# Fitting a helical minibinder to a Mycolicibacter NTF2 family protein

A tryptophan lies on the β-sheet of this target, a nuclear transport factor 2 family protein from Mycolicibacter. Around it are mostly nonpolar side chains, and beside the sheet runs a helix bearing two arginines.

Target sequence: MRAALRNYAEAKNRHDVEAILTAYSPDGRYQDPGVRQPIIGRPQLRTFYTAFFESVPDYRGEFDGMAFGEDTVVVWGRMTGTTHTDLLGLPVRPGSRFEVPVTFVCTFRGGQLISDVGYFDTRILHRQVGRQNR

The starting binder, 82 residues long: DNEDKKMAETVEDLRKLAKSLFKFILAEVADMTEAQIREVFDIVRQIIRLMIPDKYKKERDGLLAKVDEMEAEVLAEKRKLQ

Here is the predicted structure of the unmutated complex.
Amino acid sequence: MRAALRNYAEAKNRHDVEAILTAYSPDGRYQDPGVRQPIIGRPQLRTFYTAFFESVPDYRGEFDGMAFGEDTVVVWGRMTGTTHTDLLGLPVRPGSRFEVPVTFVCTFRGGQLISDVGYFDTRILHRQVGRQNR
Amino acid sequence: DNEDKKMAETVEDLRKLAKSLFKFILAEVADMTEAQIREVFDIVRQIIRLMIPDKYKKERDGLLAKVDEMEAEVLAEKRKLQ
């Protein structure tokens, strides 16, 4: 489980969409509750990660800590990047930089990632890169 | 055995997660509503219940109580601003 998590996290930081998809089971899912509908299966995940890295070509996730359970690992830290197009449904100021706390809950089965749930505060993200209406 | 030692590590790591989020929320308290504050702590409690099985209920309940204390402290700070 530790090696699988490392490979997945490193693939995300390399923006290697095909390596990310290989980490997931064929019907694996990504969720960010309260942001958008869950993304299920490799075709939809490919579309999502491709668009995400186009919007944030310098994306990085940096981990401050992790906790291992039986089939689940929780990782927390920060995600950083510079936005160039709308991000996660948020209208953005192009060229704005973000640094937001994030927690990921990753569940594995048979060495494959069946679920990754990302928790972050969309209001903090909006404050940093969102188009402000005052 | 090794299971008990690994669970003690898991409990301590989850305590660090809770503390990290507590410090973050205190720094942002002026910009968060009470509902938003409660929601973050609800997520922390959900993670704790997921990761610590009933076999270790005593340790789990102890950590949940500490999270409840952190939440109460943040909400008290929020109320002072209003």
């Amino acid at each position: 489980m530790r090696a699988a998590l490392r490979n997945y996290a490193e693939a995300k930081n390399r923006h290697d969409v095909e390596a990310i998809l290989t980490a997931y089971s064929p019907d694996g899912r990504y969720q960010d509750p309260g942001v958008r509908q869950p993304i299920i299966g490799r075709p939809q995940l490919r579309t999502f990660y491709t668009a995400f890295f186009e919007s944030v070509p310098d994306y990085r996730g940096e981990f401050d800590g992790m906790a291992f359970g039986e089939d689940t690992v929780v990782v927390w830290g920060r995600m950083t990047g510079t936005t160039h197009t709308d991000l996660l449904g948020l209208p953005v100021r192009p060229g704005s930089r973000f640094e937001v706390p994030v927690t990921f809950v990753c569940t594995f089965r048979g060495g494959q990632l069946i679920s990754d749930v990302g928790y972050f505060d969309t209001r903090i993200l909006h404050r940093q890169v969102g188009r402000q209406n005052r | 055995d090794n299971e008990d030692k690994k669970m003690a590590e898991t409990v301590e790591d989850l305590r660090k997660l809770a503390k990290s989020l507590f410090k973050f929320i205190l720094a942002e308290v002026a910009d968060m509503t009470e509902a938003q504050i409660r929601e973050v702590f609800d997520i922390v409690r959900q993670i704790i219940r997921l990761m610590i099985p009933d076999k270790y209920k005593k340790e789990r309940d102890g950590l949940l109580a500490k999270v409840d204390e952190m939440e109460a402290e943040v909400l008290a700070e929020k109320r002072k601003l209003q």

All structures and changes in binding described here come from computation, and no measurement has confirmed them.

At the start, the binder's first helix runs from target Ala67 and Phe68, across Trp76, to Arg127. Its second helix lays Ile43, Ile47 and Met51 against the sheet. Each step mutates the current lead, meaning the best binder so far, and is judged against it.

## The two helices facing the sheet

Step 1, Gln46→Met/Met51→Gly, is predicted to be neutral. Glycine gives up the packing of binder Met51 against target Ala67, Phe68, Thr72 and Val74, while position 46 trades a glancing contact with target Tyr119 for one with Thr103. The binder adopts a different pose, so this says little about whether the original pose needs Met51. The start remains the lead.

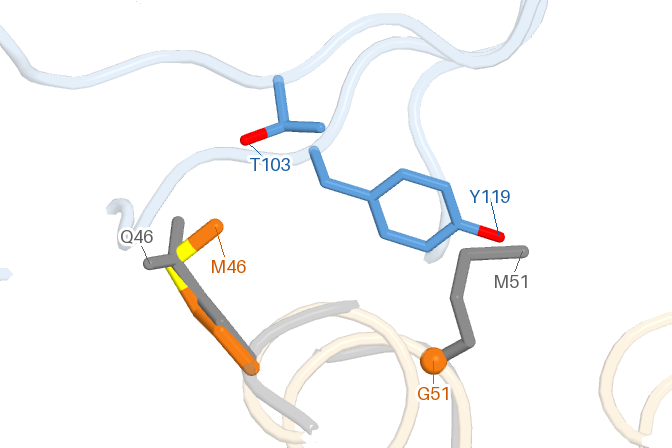
Gln46→Met/Met51→Gly near target Thr103 and Tyr119, with the old binder laid onto the new pose, old side chains gray, new ones orange and target residues blue. The close-ups each come from a single predicted structure, whose polar contacts are dashed; a bond that most other predictions lack is treated as absent in the text.

Step 2, Thr10→Trp/Met32→Asn, is predicted to be strongly deleterious. Binder Thr10, in the first helix, hydrogen-bonds to the backbone of target Phe68, whereas Met32, in a loop, only grazes target Asp121. The variant has no reliable pose. Replacing a small hydrogen-bonding group with a bulky indole is a plausible cause.

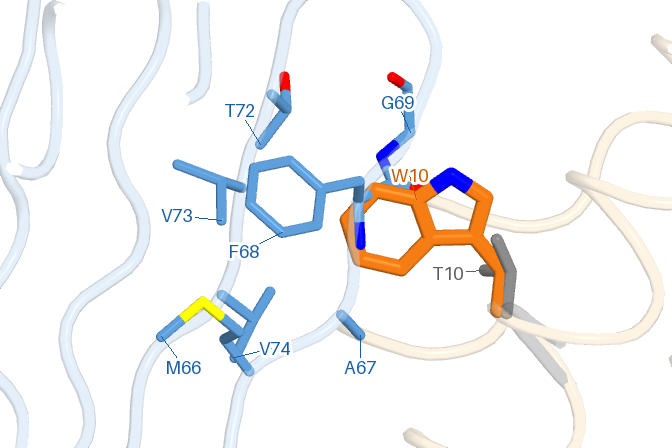
Thr10→Trp, overlaid on the earlier pose, near target Ala67, Phe68 and Gly69.

With Leu17→Tyr/Gln36→Ser in step 3, predicted affinity rises sharply. Binder Leu17 rests on target Trp76; tyrosine keeps that contact and also reaches Thr103, packing against it and forming a hydrogen bond. An aromatic ring with a polar tip seems well suited to a tryptophan next to a threonine. In the second helix, Ser36 replaces packing against target Arg123 with a hydrogen bond, so either mutation may contribute. Binder Met51 loses its contact with target Ala67. Both mutations carry forward.

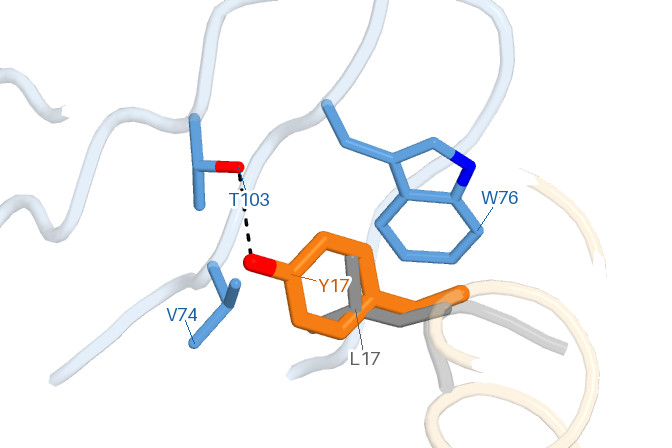
Leu17→Tyr with target Val74, Trp76 and Thr103.

Step 4 tries Tyr17→Leu/Glu28→Ser, and predicted affinity falls steeply. The mutations remove both the ring that reaches target Thr103 and the first-helix carboxylate that pairs with target Arg127. No dependable pose emerges, perhaps because two separate anchors go at once.

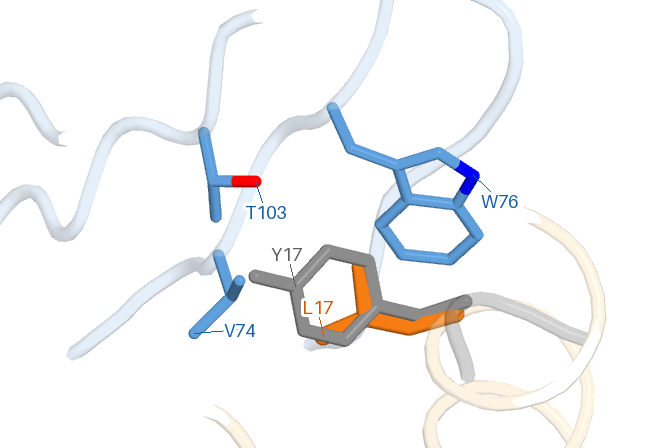
Tyr17→Leu with target Val74, Trp76 and Thr103.

Asp13→Leu/Tyr17→Leu, step 5, is predicted to be very harmful. In the lead, binder Asp13 lies against target Ala67, but the variant cannot be placed with confidence. Losing the tyrosine is common to this step and the previous one, which casts suspicion on it without isolating it.

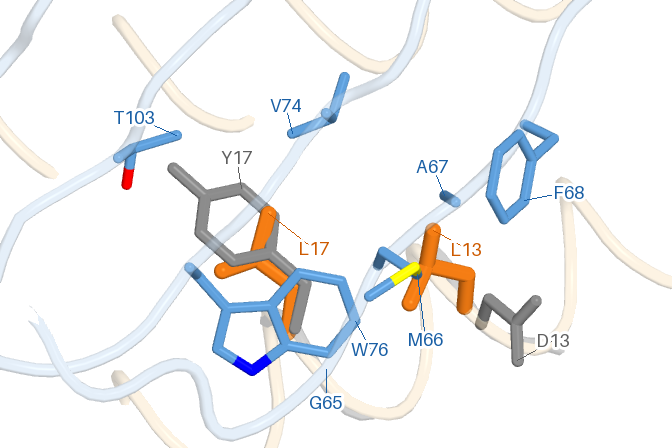
Asp13→Leu/Tyr17→Leu, overlaid on the earlier pose, near target Ala67, Trp76 and Thr103.

Step 6, Leu21→Gln/Val40→Gln, is predicted to be beneficial. Neither original side chain, one on each helix, touches the target consistently. Gln21 now brushes target Thr103, and Gln40 brushes target Asp121. Amides may suit these polar neighbours better than hydrocarbons do, though such light contacts explain little. This variant becomes the current lead.

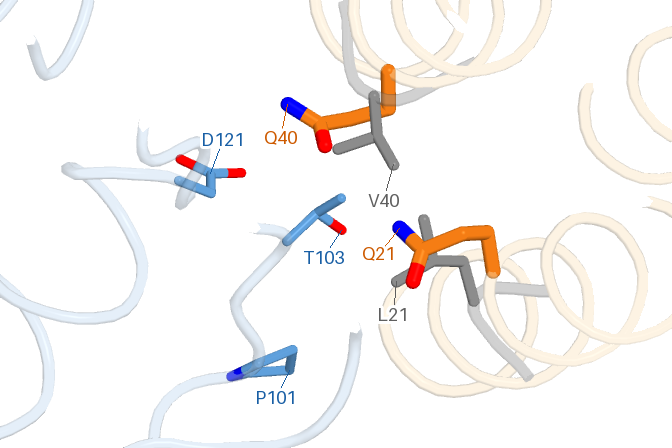
Leu21→Gln/Val40→Gln with target Pro101, Thr103 and Asp121.

## The flanks of the sheet patch

For step 7, Asp13→Pro/Met51→Gln, the prediction is strongly deleterious. Pro13 still meets target Ala67. Gln51 keeps packing against target Val74 and hydrogen-bonds to Thr72 and the Ala67 backbone, but gives up Phe68. Binder Thr10 also loses its bond to the target Phe68 backbone, and new polar contacts from binder Asp31 and Ser36 do not rescue the design. Proline may disturb the first helix, and burying an amide may cost more than its hydrogen bonds return.

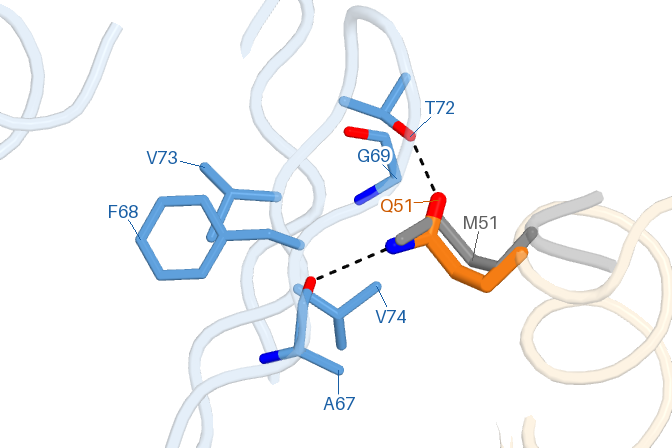
Met51→Gln among target Ala67, Phe68, Thr72 and Val74.

Step 8 brings Phe24→Asn/Ser36→Gln, and predicted affinity rises. Binder Phe24, in the first helix, covers target Pro101 and Ile124, while the smaller asparagine keeps only Pro101. Ser36 by now only skims target Arg123, and the restored glutamine has no stable partner. However, binder Glu28 gains packing against target Ile124, and binder Asp31 gains a salt bridge to Arg127. Removing the ring may let these acids settle against the target helix. Both mutations join the lead.

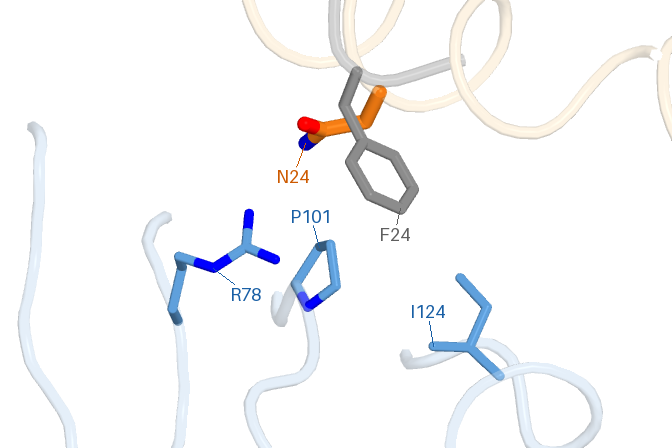
Phe24→Asn with target Arg78, Pro101 and Ile124.

Ile43→His/Met51→Gln in step 9 is predicted to be very harmful. Gln51 again trades packing against target Phe68 for hydrogen bonds to Thr72 and the Ala67 backbone. His43 loses the isoleucine's contact with target Tyr119, and the lead's hydrogen bond from binder Gln46 to that tyrosine disappears too. Polar groups appear to be poor substitutes for nonpolar packing along this helix.

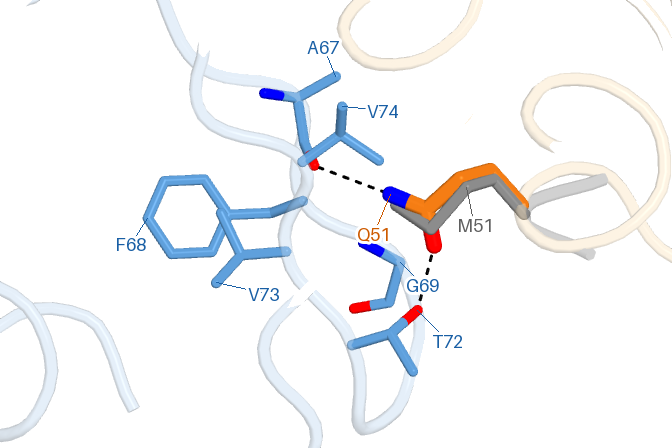
Met51→Gln beside target Ala67, Phe68, Thr72 and Val74.

## Along the first helix to the target's arginines

Step 10, Asp13→Asn/Ser20→Ala, is predicted to be harmless, and the lead stays. Asn13 keeps the contact with target Ala67, and position 20 still grazes Trp76, suggesting that neither the charge nor the hydroxyl is essential. Binder Tyr17 loses its hydrogen bond to target Thr103 but gains packing against Val74. New packing by binder Lys16 and Glu28 may also compensate.

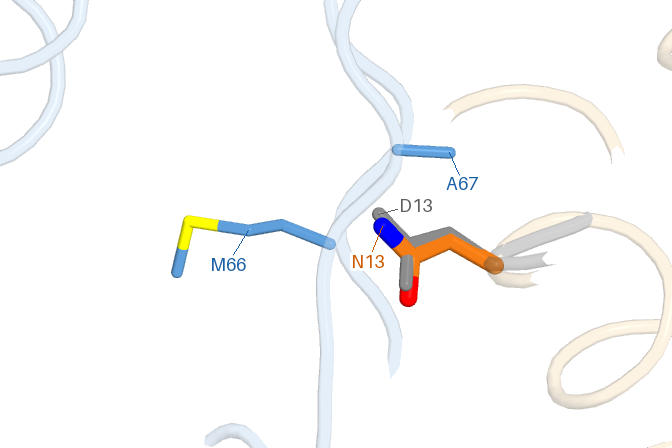
Asp13→Asn with target Met66 and Ala67.

With Asp13→Tyr/Lys16→Tyr in step 11, predicted affinity drops sharply. The original residues sit against target Ala67 and at the fringe of Trp76, and the variant has no trustworthy pose. Two large rings may crowd this stretch, although no contacts are available to confirm it.

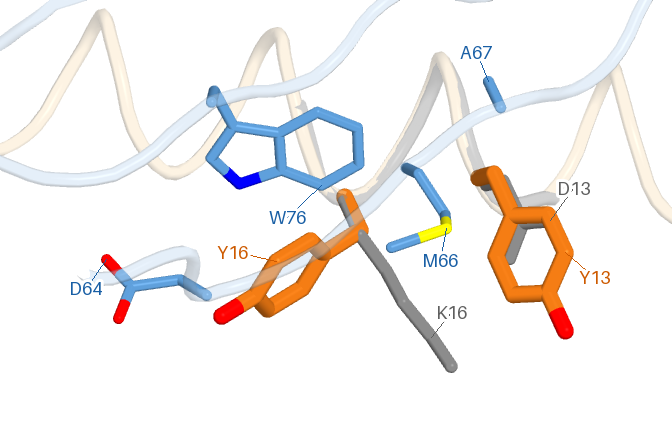
Asp13→Tyr/Lys16→Tyr, overlaid on the earlier pose, near target Asp64, Met66, Ala67 and Trp76.

Step 12, Tyr17→Ile/Glu28→Arg, is predicted to be severely deleterious. The binder's placement becomes uncertain. Isoleucine probably cannot span target Trp76 and Thr103 as tyrosine does, and arginine puts a positive charge where the lead pairs with target Arg127. Either could account for the loss.

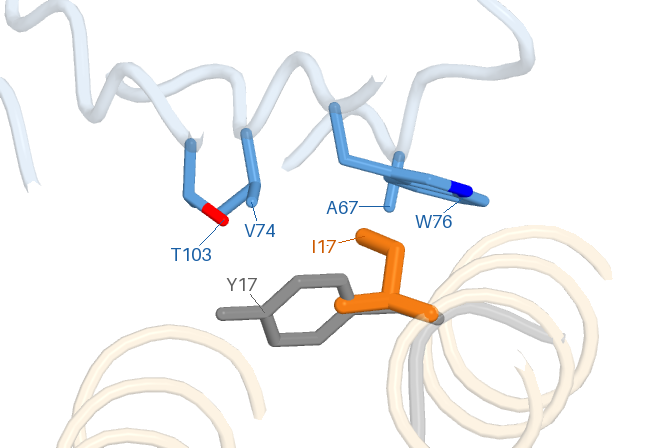
Tyr17→Ile, overlaid on the earlier pose, near target Val74, Trp76 and Thr103.

Step 13 combines Leu14→Arg/Glu28→Arg, and predicted affinity falls a long way. Arg28 still lies against target Ile124 but cannot form the salt bridge to Arg127. Arg14 keeps the leucine's contact with target Ala67 and bonds to the Phe68 backbone, while binder Thr10 loses its own bond there. Binder Tyr17 loses its hydrogen bond as well. Charge reversal beside the target's arginines is a likely contributor.

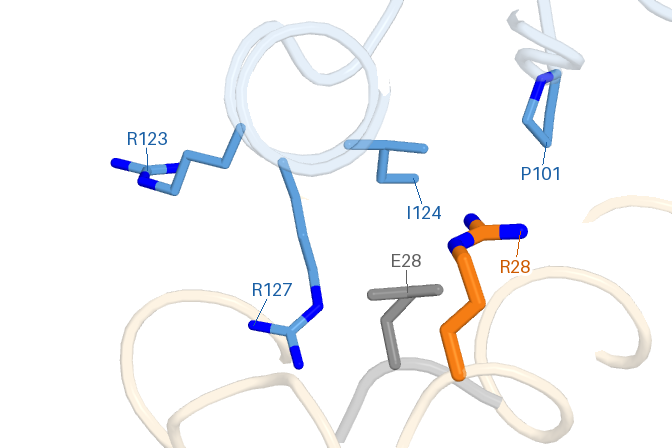
Glu28→Arg with target Pro101, Arg123, Ile124 and Arg127.

Gln21→Gly/Glu28→Asp, step 14, is predicted to be neutral and is not adopted. Asp28 retains target Ile124 and forms salt bridges with both Arg123 and Arg127, but approaches the like charge of Asp121. Gly21 drops a faint contact with target Thr103, and binder Tyr17 loses its bond to that residue. The shorter acid seems adequate, suggesting that charge matters more than length at position 28.

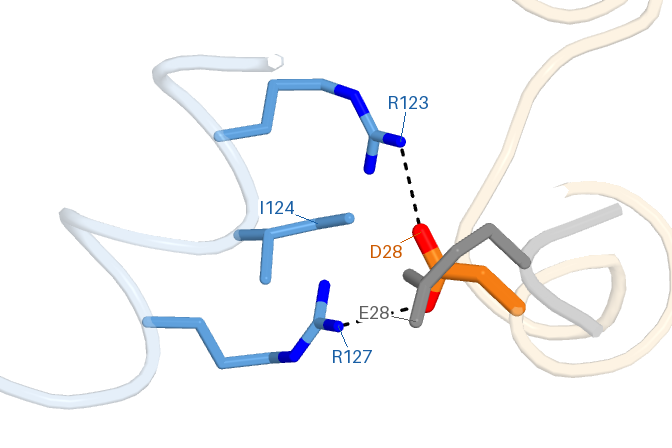
Glu28→Asp with target Arg123, Ile124 and Arg127.

## Around target Tyr119 and back across the sheet

Step 15, Glu28→Ser/Ile43→Trp, is predicted to be harmful. Ser28 forfeits the salt bridge to target Arg127 and hardly reaches Ile124. Trp43 keeps target Tyr119 and adds Val105, but binder Gln46 loses its hydrogen bond to Tyr119. The extra nonpolar contact apparently does not cover these losses.

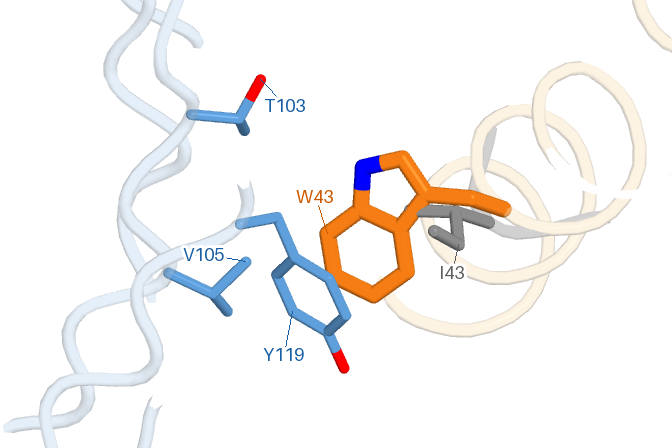
Ile43→Trp with target Thr103, Val105 and Tyr119.

Predicted affinity holds about level in step 16, Gln46→Lys/Lys66→Glu. Lys46 only skims target Tyr119 where glutamine makes a hydrogen bond, and binder position 66, on the third helix, has no steady target contact either way. Binder Glu28 gains packing against target Arg123. The Gln46 bond therefore looks dispensable, and the lead is unchanged.

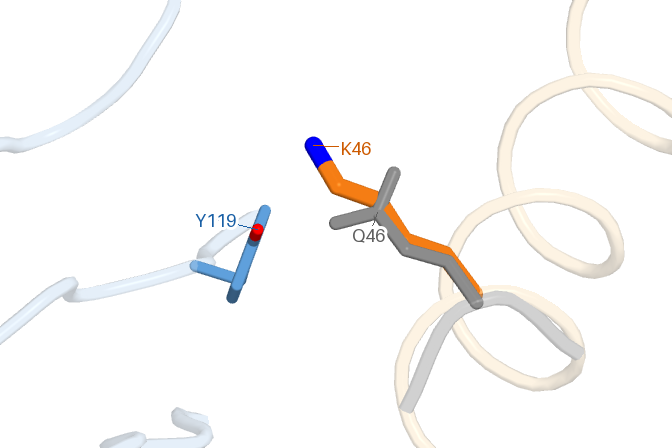
Gln46→Lys with target Tyr119.

Step 17, Leu14→Lys/Gln46→Arg, is predicted to be highly deleterious. The lead uses these positions to pack against target Ala67 and bond to Tyr119; the variant finds no convincing pose. Since position 46 accepts a positive charge in step 16, putting one in place of the nonpolar Leu14 is the likelier problem.

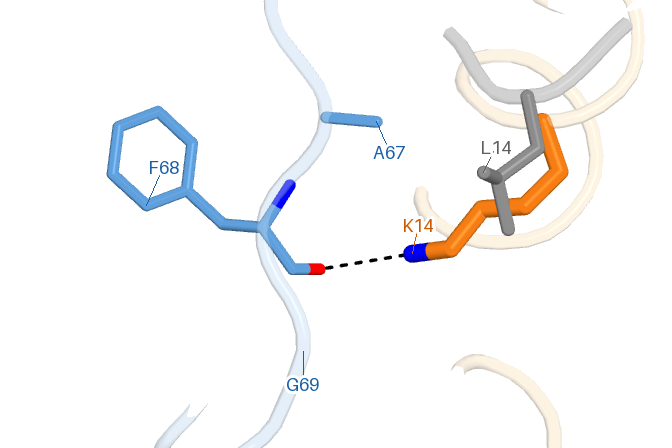
Leu14→Lys with target Ala67, Phe68 and Gly69.

In step 18, Gln21→Arg/Val29→Ile is predicted to make little difference. Arg21 lightly touches target Pro101 as well as Thr103, and position 29, also on the first helix, has no consistent target partner before or after. Both seem peripheral, and neither mutation is kept.

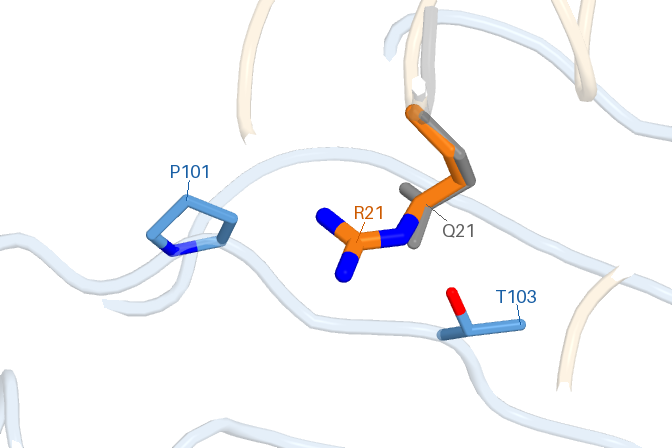
Gln21→Arg with target Pro101 and Thr103.

Step 19, Gln21→His/Ile43→Ala, is predicted to be very harmful. His21 loses a slight contact with target Thr103, Ala43 no longer reaches Tyr119, and binder Gln46 loses its hydrogen bond. Because variants with glycine or arginine at 21, or lysine at 46, are tolerated, the missing isoleucine packing is the most plausible cause.

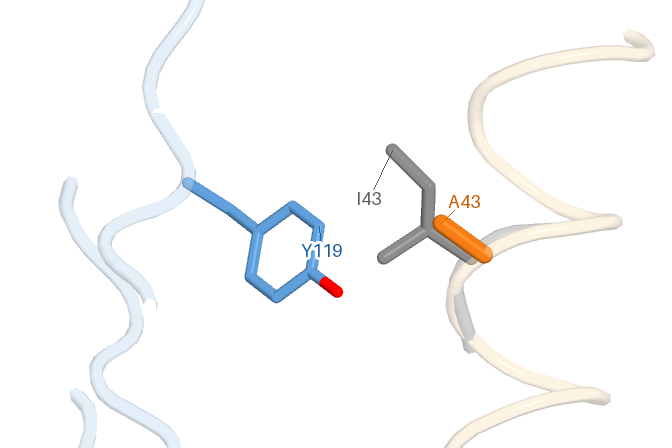
Ile43→Ala with target Tyr119.

## The whole interface

The best design is the lead from step 8, which is predicted to bind far better than the start. It carries Leu17→Tyr/Leu21→Gln/Phe24→Asn/Val40→Gln, with position 36 back at glutamine.

Its sequence: DNEDKKMAETVEDLRKYAKSQFKNILAEVADMTEAQIREQFDIVRQIIRLMIPDKYKKERDGLLAKVDEMEAEVLAEKRKLQ

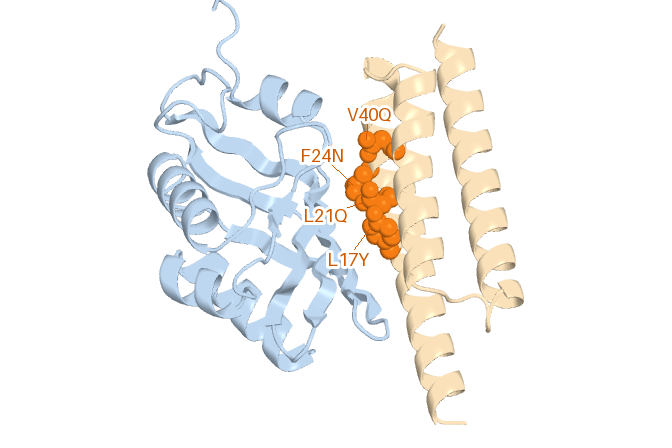
The final complex, with the target pale blue, the binder pale orange and side chains that differ from the start as orange spheres.

The predictions favor a tyrosine at binder position 17, spanning target Trp76 and Thr103. Every variant that removes it fares far worse, though always alongside another mutation. Its ring may matter more than its hydrogen bond, which disappears in two neutral steps. They also favor an acid at binder position 28, either Glu or Asp, joining Asp31 opposite target Arg127.

On the sheet, the favored design keeps nonpolar side chains: binder Leu14 on target Ala67, Ile43 on Tyr119, Ile47 on Val74, Val105 and Tyr119, and Met51 on Phe68, Thr72 and Val74. Binder Thr10 adds a hydrogen bond to the target backbone. Amides suit binder positions 21, 24 and 40, and positions 21 and 46 allow some variety.

The predictions argue against positive charge at binder positions 14 and 28, alanine or histidine at 43, glutamine at 51, proline at 13, and bulky aromatics at 10, 13 and 16. Each of these warnings comes from paired mutations, so the blame on any single residue remains an inference.